The target is a gammaproteobacterial oxidoreductase of the short-chain dehydrogenase/reductase (SDR) family. The site in question combines glycine-rich loops with helices bearing hydrophobic and charged side chains.

Target sequence: MDLNLGQSRAIVTGGSRGIGRAIVEGLTSEGCRVEYCARSLPATKPSGSASSTAVQGTAVDLEDSGSTLEWLERAINRLGGLDILVLNASAMAAGNTEEAWGTNYRLEIAALTRIVDAAGPHLLKTARERGDAAIVVIGSTSAASSRKRDAYGATKAALAHVAKGLSHELAAGGVRVNMVSPGPTYFPGGIWAQLEADDPEYVRTKAGEIPLGRMATPEEIANVVVFLCSRRARFVIGANITVDGGRSDRV

The binder is a nanobody, numbered sequentially along its chain, and it starts as: EVQLVESGGGLVQPGGSLRLSCAASRFLSSFDYTYWVRQAPGKGLEWVSEIESDTDTIKYPDSVKGRFTISRDNAKNTLYLQMNSLRPEDTAVYYCAAHNEDSGGEYRPNLYYRGQGTLVTVSS

Folding the sequences together gives this model.
Amino acid sequence: MDLNLGQSRAIVTGGSRGIGRAIVEGLTSEGCRVEYCARSLPATKPSGSASSTAVQGTAVDLEDSGSTLEWLERAINRLGGLDILVLNASAMAAGNTEEAWGTNYRLEIAALTRIVDAAGPHLLKTARERGDAAIVVIGSTSAASSRKRDAYGATKAALAHVAKGLSHELAAGGVRVNMVSPGPTYFPGGIWAQLEADDPEYVRTKAGEIPLGRMATPEEIANVVVFLCSRRARFVIGANITVDGGRSDRV
Amino acid sequence: EVQLVESGGGLVQPGGSLRLSCAASRFLSSFDYTYWVRQAPGKGLEWVSEIESDTDTIKYPDSVKGRFTISRDNAKNTLYLQMNSLRPEDTAVYYCAAHNEDSGGEYRPNLYYRGQGTLVTVSS
């Protein structure tokens, strides 16, 4: 299947490591030009293309409205428009402290709202001119499970609600909005790799609790995201696709 | 910062019992997983019990199943390990640990914590 992404222009928030890095690499391997932001830039450029101009990274503090909007404007200008917006930045602030709630809100909900409000007109323009534009929001399987009070899971549930509302709001203008909700994902420098270095049997046990018998790679998550970004998904809106190897038992 | 402080270790004869405690500076229920690991002399870490917060599911490896019981008192913010029918091979430093599930978010600081440990010696 040809995803026909060779002329697409994409922005990815949180593109330096893990799933976000794999999304940048997946989009560039399909021929996209990609602008990404991160709190800090990685030592090696995340690119799936031999072209050195396929990807540009910028260090941005997403809690700072002014610098976020300035970066977004410059990135869209460098791209010459916008076909794809991937919202992957996450606070991951665990717990129930007032600070954890605030941090999750600012980086997940407030930052998303600012970025969508600023990027939305560009996506709508592209949808009118090219026939499609897409937003993909990275959620979490934690959004669907609430057996404890938890700022992270509650924020991801709110994010799912926001993404659904955006999908209805933007549909008439030809902009599709979908969510991808990953389960446990293994990558260098992530928690599972860190735990595995200390206690490999523990990590094997946790992986064995997943029906497919292992954790996802970031690339396996990114493949679903890249598909949803493409015209091959042009009738898919308002979806929340779980990519967790069958770990969740929600219907 | 999260601090985990273990106590209750000591010398015990084979067949004896000990109860370990882990005091935490932050709610243990705020972690996806809270658990005990041990390190026998000259060996790597071996997990010996776990509570998953979302389901309250408790798990043990075969080496300790039926002898060890993990529990948590949320009001005291304390994790416990009751160790019965102790054997010489249970001799180890026992650590309390906590971590969250990682779905690859890049703004995720400090996901894993482990205490300084408490020594358990099982010998005649």

Every structure and binding outcome here comes from computation rather than experiment. Each mutant is compared with the parent sequence, meaning the best design so far.

## S29Y

Is binding impaired by S29Y in CDR1? No, the prediction is about the same. Neither the starting design nor this mutant can be placed reliably on the target, so there are no contacts to compare. Ser29 stays.

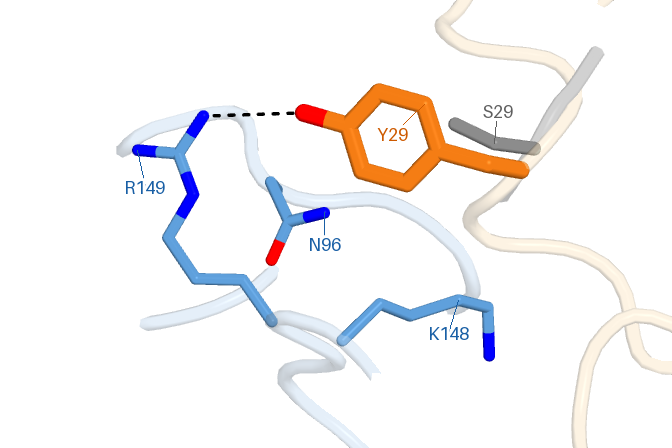
S29Y near target Asn96, Lys148 and Arg149, with the old side chain gray, the new one orange and target residues blue. Dashes in these pictures mark polar contacts in a single prediction; only those that persist from model to model count as bonds in the text.

## H99F

Does H99F in CDR3 make a tighter or a looser binder? Tighter, by prediction. With His99 there is no dependable pose, whereas Phe99 nestles against target Ile191, Trp192, Leu195 and Tyr202. This hydrophobic patch probably suits a nonpolar ring better than polar histidine. H99F joins the parent sequence.

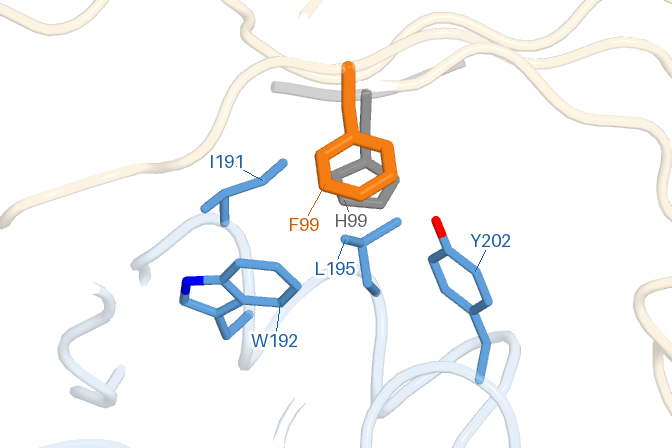
H99F beside target Ile191, Trp192, Leu195 and Tyr202.

## S29E, P109I and Y112S

Do S29E, P109I and Y112S represent an improvement? No, a predicted regression. Binder position 29 only grazes target Lys148 either way. In CDR3, Ile109 rests on target Ala93 where proline skimmed Met92, while Ser112 gives up tyrosine's packing against target Ile191 and Leu195. That loss may matter most, but the changes are not tested separately.

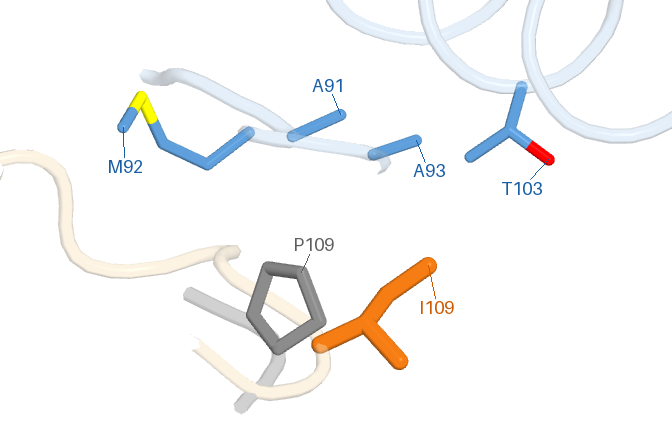
P109I near target Ala91, Met92 and Ala93.

## E106D, R108S and Y112L

Is there any benefit from E106D, R108S and Y112L in CDR3? Yes, a predicted benefit. Glu106 already hydrogen-bonds to target Ser16, but the shorter Asp106 also engages the backbone of Gly15 and Arg17. Such glycine-rich loops often cradle negative groups.

Ser108 keeps arginine's contact with target Met92, adding a hydrogen bond to its backbone and packing against Ala91. Leu112, like tyrosine, covers target Ile191 and Leu195. Although binder Tyr35 loses contact with target Tyr202, all three changes carry forward and share the credit.

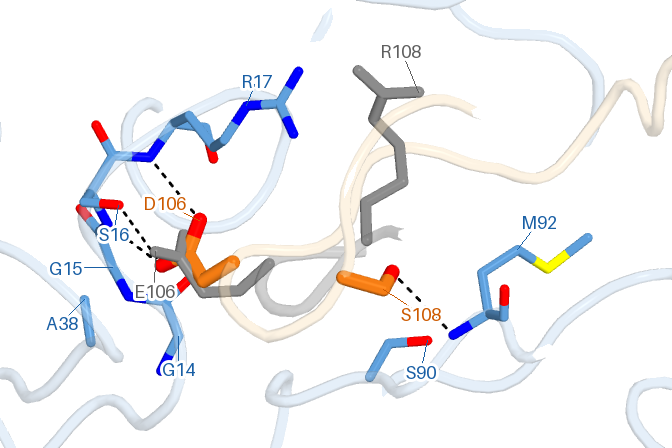
E106D and R108S with target Gly14 to Arg17, Ala38, Ser90 and Met92.

## Y107S

Is binding impaired by Y107S in CDR3? Yes, severely, in the prediction. Binder Tyr107 fills a pocket of target Ala38, Arg39, Leu62, Ala89 and Leu107, hydrogen-bonding to the backbone of Ala38, Arg39 and Val60. Serine keeps none of this and the pose shifts, suggesting that the tyrosine is an anchor.

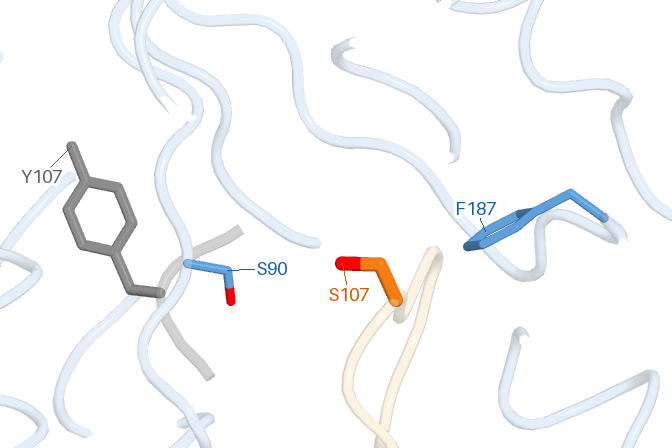
Y107S near target Ser90 and Phe187, with the old binder laid onto the new pose.

## G105W, Y107I and N110Y

Is the mutant with G105W, Y107I and N110Y tighter or looser than the parent sequence? Far looser, as modelled. These CDR3 changes replace Tyr107 along with Gly105, whose backbone bonds to target Arg17, and Asn110, which bonds to the backbone of target Gly189. No reliable pose remains, so the blame cannot be divided.

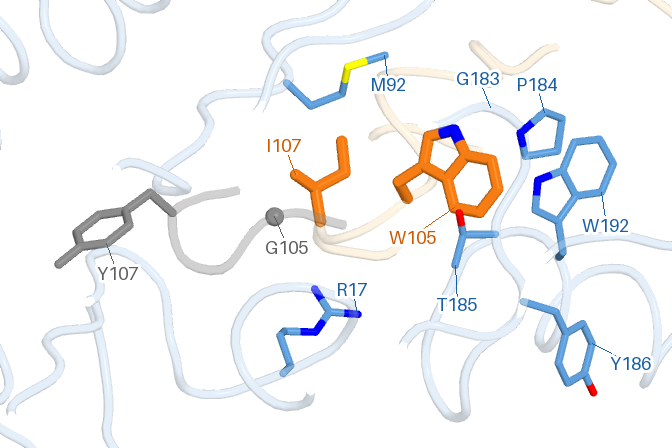
Y107I and G105W laid onto the earlier pose, near target Arg17, Met92 and Trp192.

## F27I, E101S and D102G

Do F27I in CDR1 and E101S and D102G in CDR3 improve binding? No, predicted binding weakens. Binder position 27 stays marginal. Ser101 still leans on target Trp192 but lacks glutamate's salt bridge to Arg247, and Gly102 loses aspartate's hydrogen bonds to target Ser140 and Tyr152. Either polar loss could be responsible.

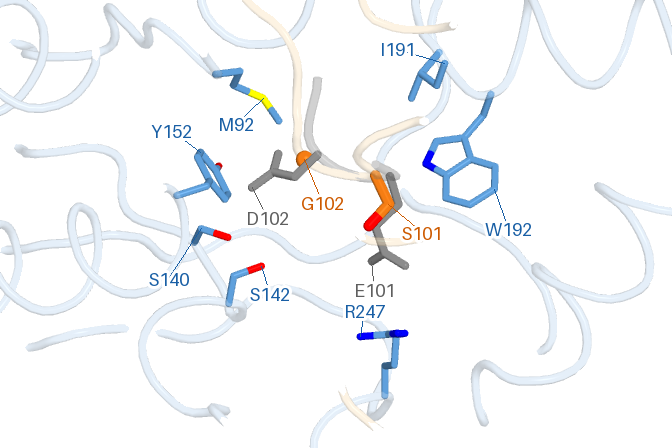
D102G and E101S with target Ser140, Tyr152, Trp192 and Arg247.

## D102I

Does D102I bring any benefit? None; it is a large predicted liability. Isoleucine lies against target Met92 and Tyr152 but cannot reproduce aspartate's hydrogen bonds to Ser140 and Tyr152. The mutant containing Gly102 suffers less, so greasy bulk in this polar spot may carry an extra cost.

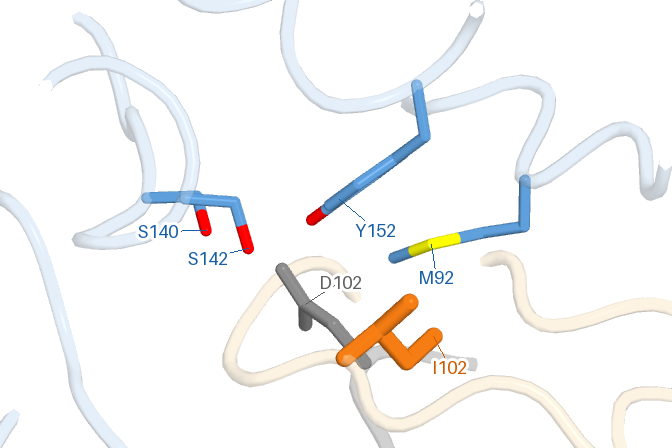
D102I among target Met92, Ser140, Ser142 and Tyr152.

## E50F, F99I and N100F

Is binding impaired by E50F, F99I and N100F? Yes, predicted binding falls sharply. In the parent sequence, CDR2's Glu50 hydrogen-bonds to target Tyr202 and pairs with Lys206, Phe99 occupies the hydrophobic patch, and Asn100 touches target Met92. With all three replaced, no trustworthy pose emerges to show which loss matters.

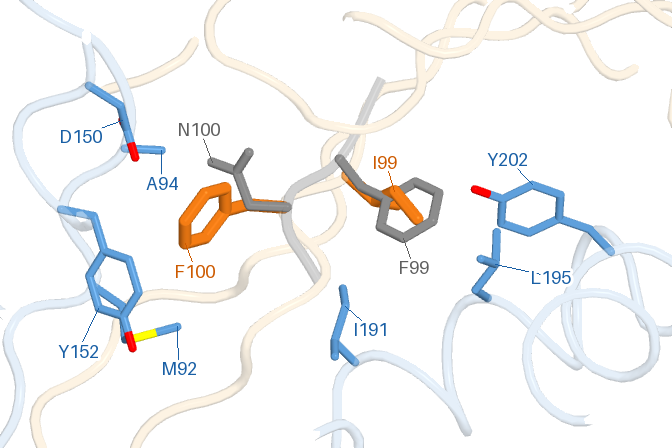
F99I and N100F near target Met92, Ile191, Leu195 and Tyr202.

## F99L

Is the F99L mutant a tighter or a looser binder? Looser, by computation. Leucine retains phenylalanine's contacts with target Ile191, Trp192 and Leu195 but misses Tyr202. Gains elsewhere, including binder Tyr35 meeting that same tyrosine, do not compensate. The patch seems to reward the ring's reach and shape.

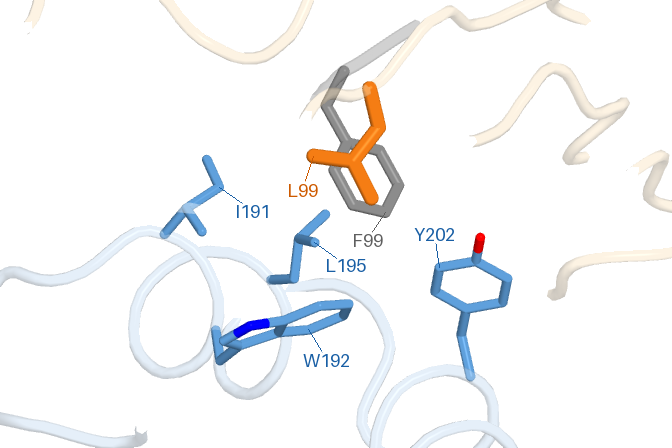
F99L beside target Ile191, Trp192, Leu195 and Tyr202.

## S103G, Y107G and N110S

Are S103G, Y107G and N110S in CDR3 an improvement? No, a modelled step back. Binder position 103 makes little contact either way. Gly107 vacates the tyrosine pocket and bonds through its backbone to target Arg17, while Ser110 trades asparagine's bond to target Gly189 for packing against Ile191. Binder Asp106 also loses bonds to target Gly15 and Ser16. The penalty is milder than with Y107S, perhaps because a more flexible loop can resettle.

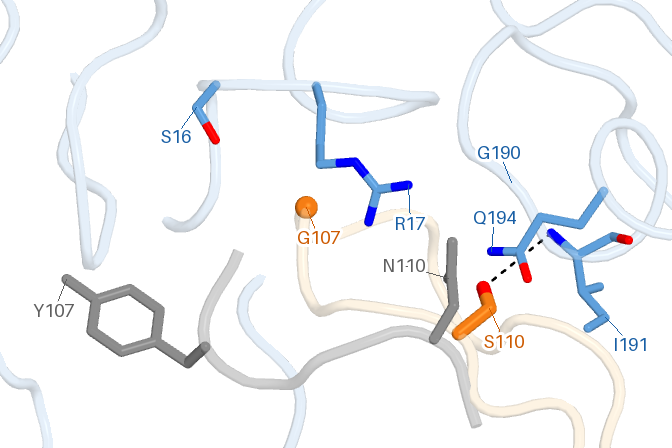
Y107G and N110S near target Arg17 and Ile191, with the old binder laid onto the new pose.

## F31Q, D54T and Y107Q

Is anything gained from F31Q, D54T and Y107Q? Nothing; binding is expected to be far weaker. Binder positions 31 (CDR1) and 54 (CDR2) lose their already faint contacts. The nanobody adopts a different pose, with Gln107 outside the pocket, brushing target Ile19, Tyr152 and Thr185. Losing the tyrosine is the likeliest cause, though it is not isolated here.

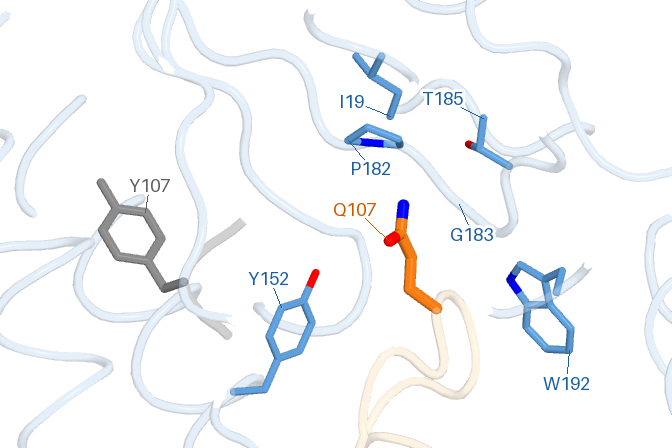
Y107Q near target Ile19, Tyr152 and Thr185, with the old binder laid onto the new pose.

## Y107L

Does Y107L impair binding? Yes, the predicted loss is large. Leucine still meets target Arg39 and Ala89, but lacks tyrosine's wider packing and its hydrogen bonds to the target backbone. Hydrophobicity alone appears insufficient for this pocket.

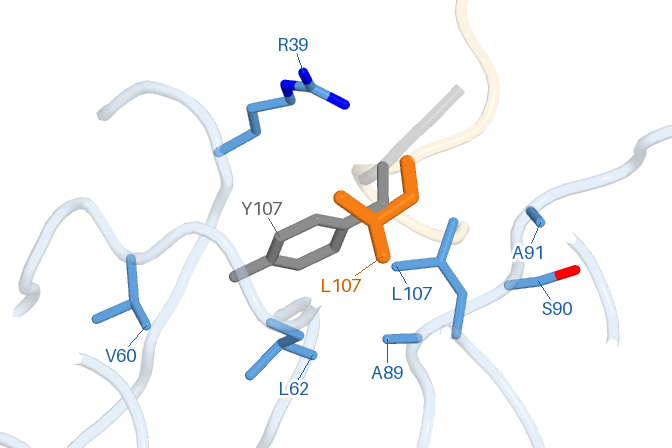
Y107L with target Arg39, Val60, Leu62 and Ala89.

## E101D, Y107S and S108A

Do E101D, Y107S and S108A tighten or loosen binding? They are predicted to loosen it greatly. The changes shorten the partner of target Arg247, remove the pocket-filling ring and strip the hydroxyl beside target Met92, leaving no credible pose. Y107S is very damaging alone, so this says little about the other two.

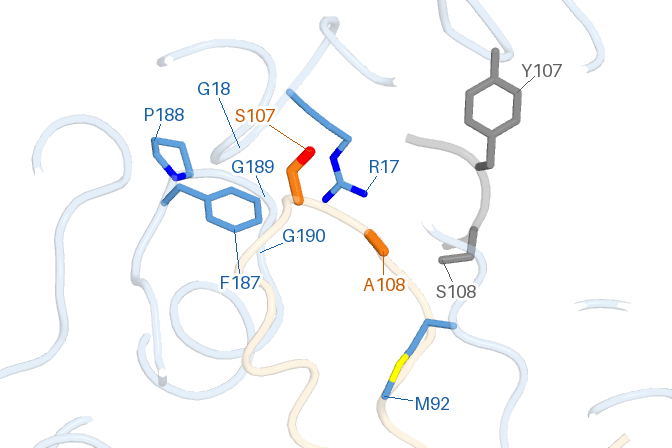
Y107S and S108A laid onto the earlier pose, near target Arg17, Met92 and Phe187.

## S103G

Does S103G alone represent an improvement? Yes, a predicted improvement, and it is kept. Ser103 only skims target Met92 and Ile191, and Gly103 only skims Phe187, so direct contacts do not explain it. However, binder Asn110 gains hydrogen bonds to the backbone of target Gly190 and Ile191, hinting that glycine lets CDR3 settle better. Earlier, Y107G and N110S apparently masked this benefit.

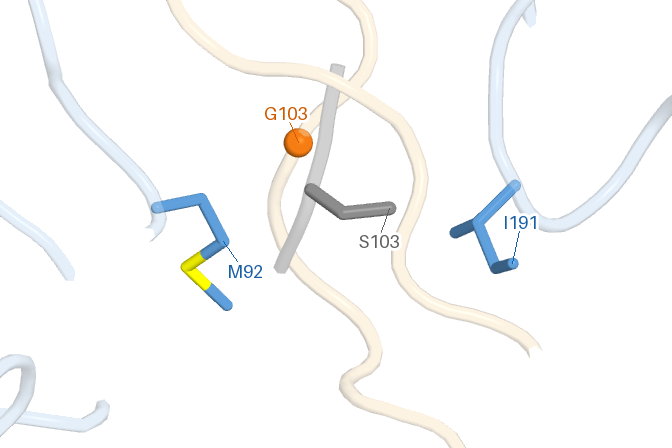
S103G near target Met92 and Ile191.

## What this target wants

The best design carries H99F, S103G, E106D, R108S and Y112L. It is predicted to bind far better than the start, with moderate confidence in the interface.

Final sequence: EVQLVESGGGLVQPGGSLRLSCAASRFLSSFDYTYWVRQAPGKGLEWVSEIESDTDTIKYPDSVKGRFTISRDNAKNTLYLQMNSLRPEDTAVYYCAAFNEDGGGDYSPNLLYRGQGTLVTVSS

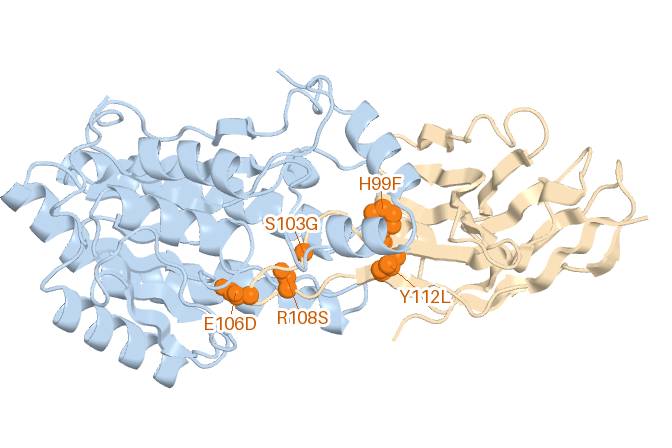
The final complex, with the target pale blue, the binder pale orange and side chains that differ from the start as orange spheres.

The predictions favor a CDR3 with two aromatic anchors: Phe99 on the hydrophobic patch around target Trp192, and Tyr107 supplying both packing and hydrogen bonds in the pocket by target Ala38. They also favor Asp102 for bonding to target Ser140 and Tyr152, followed by a flexible Gly103.

Supported only as a group are a short, acidic Asp106 at the target's glycine-rich loop, a small, polar Ser108 and a hydrophobic Leu112. Binder Glu50 and Glu101, which pair with target Lys206 and Arg247, and the hydrogen-bonding Asn110 look worth keeping, though none is changed alone. Above all, the predictions argue against shrinking either aromatic anchor or putting hydrophobic bulk at binder position 102.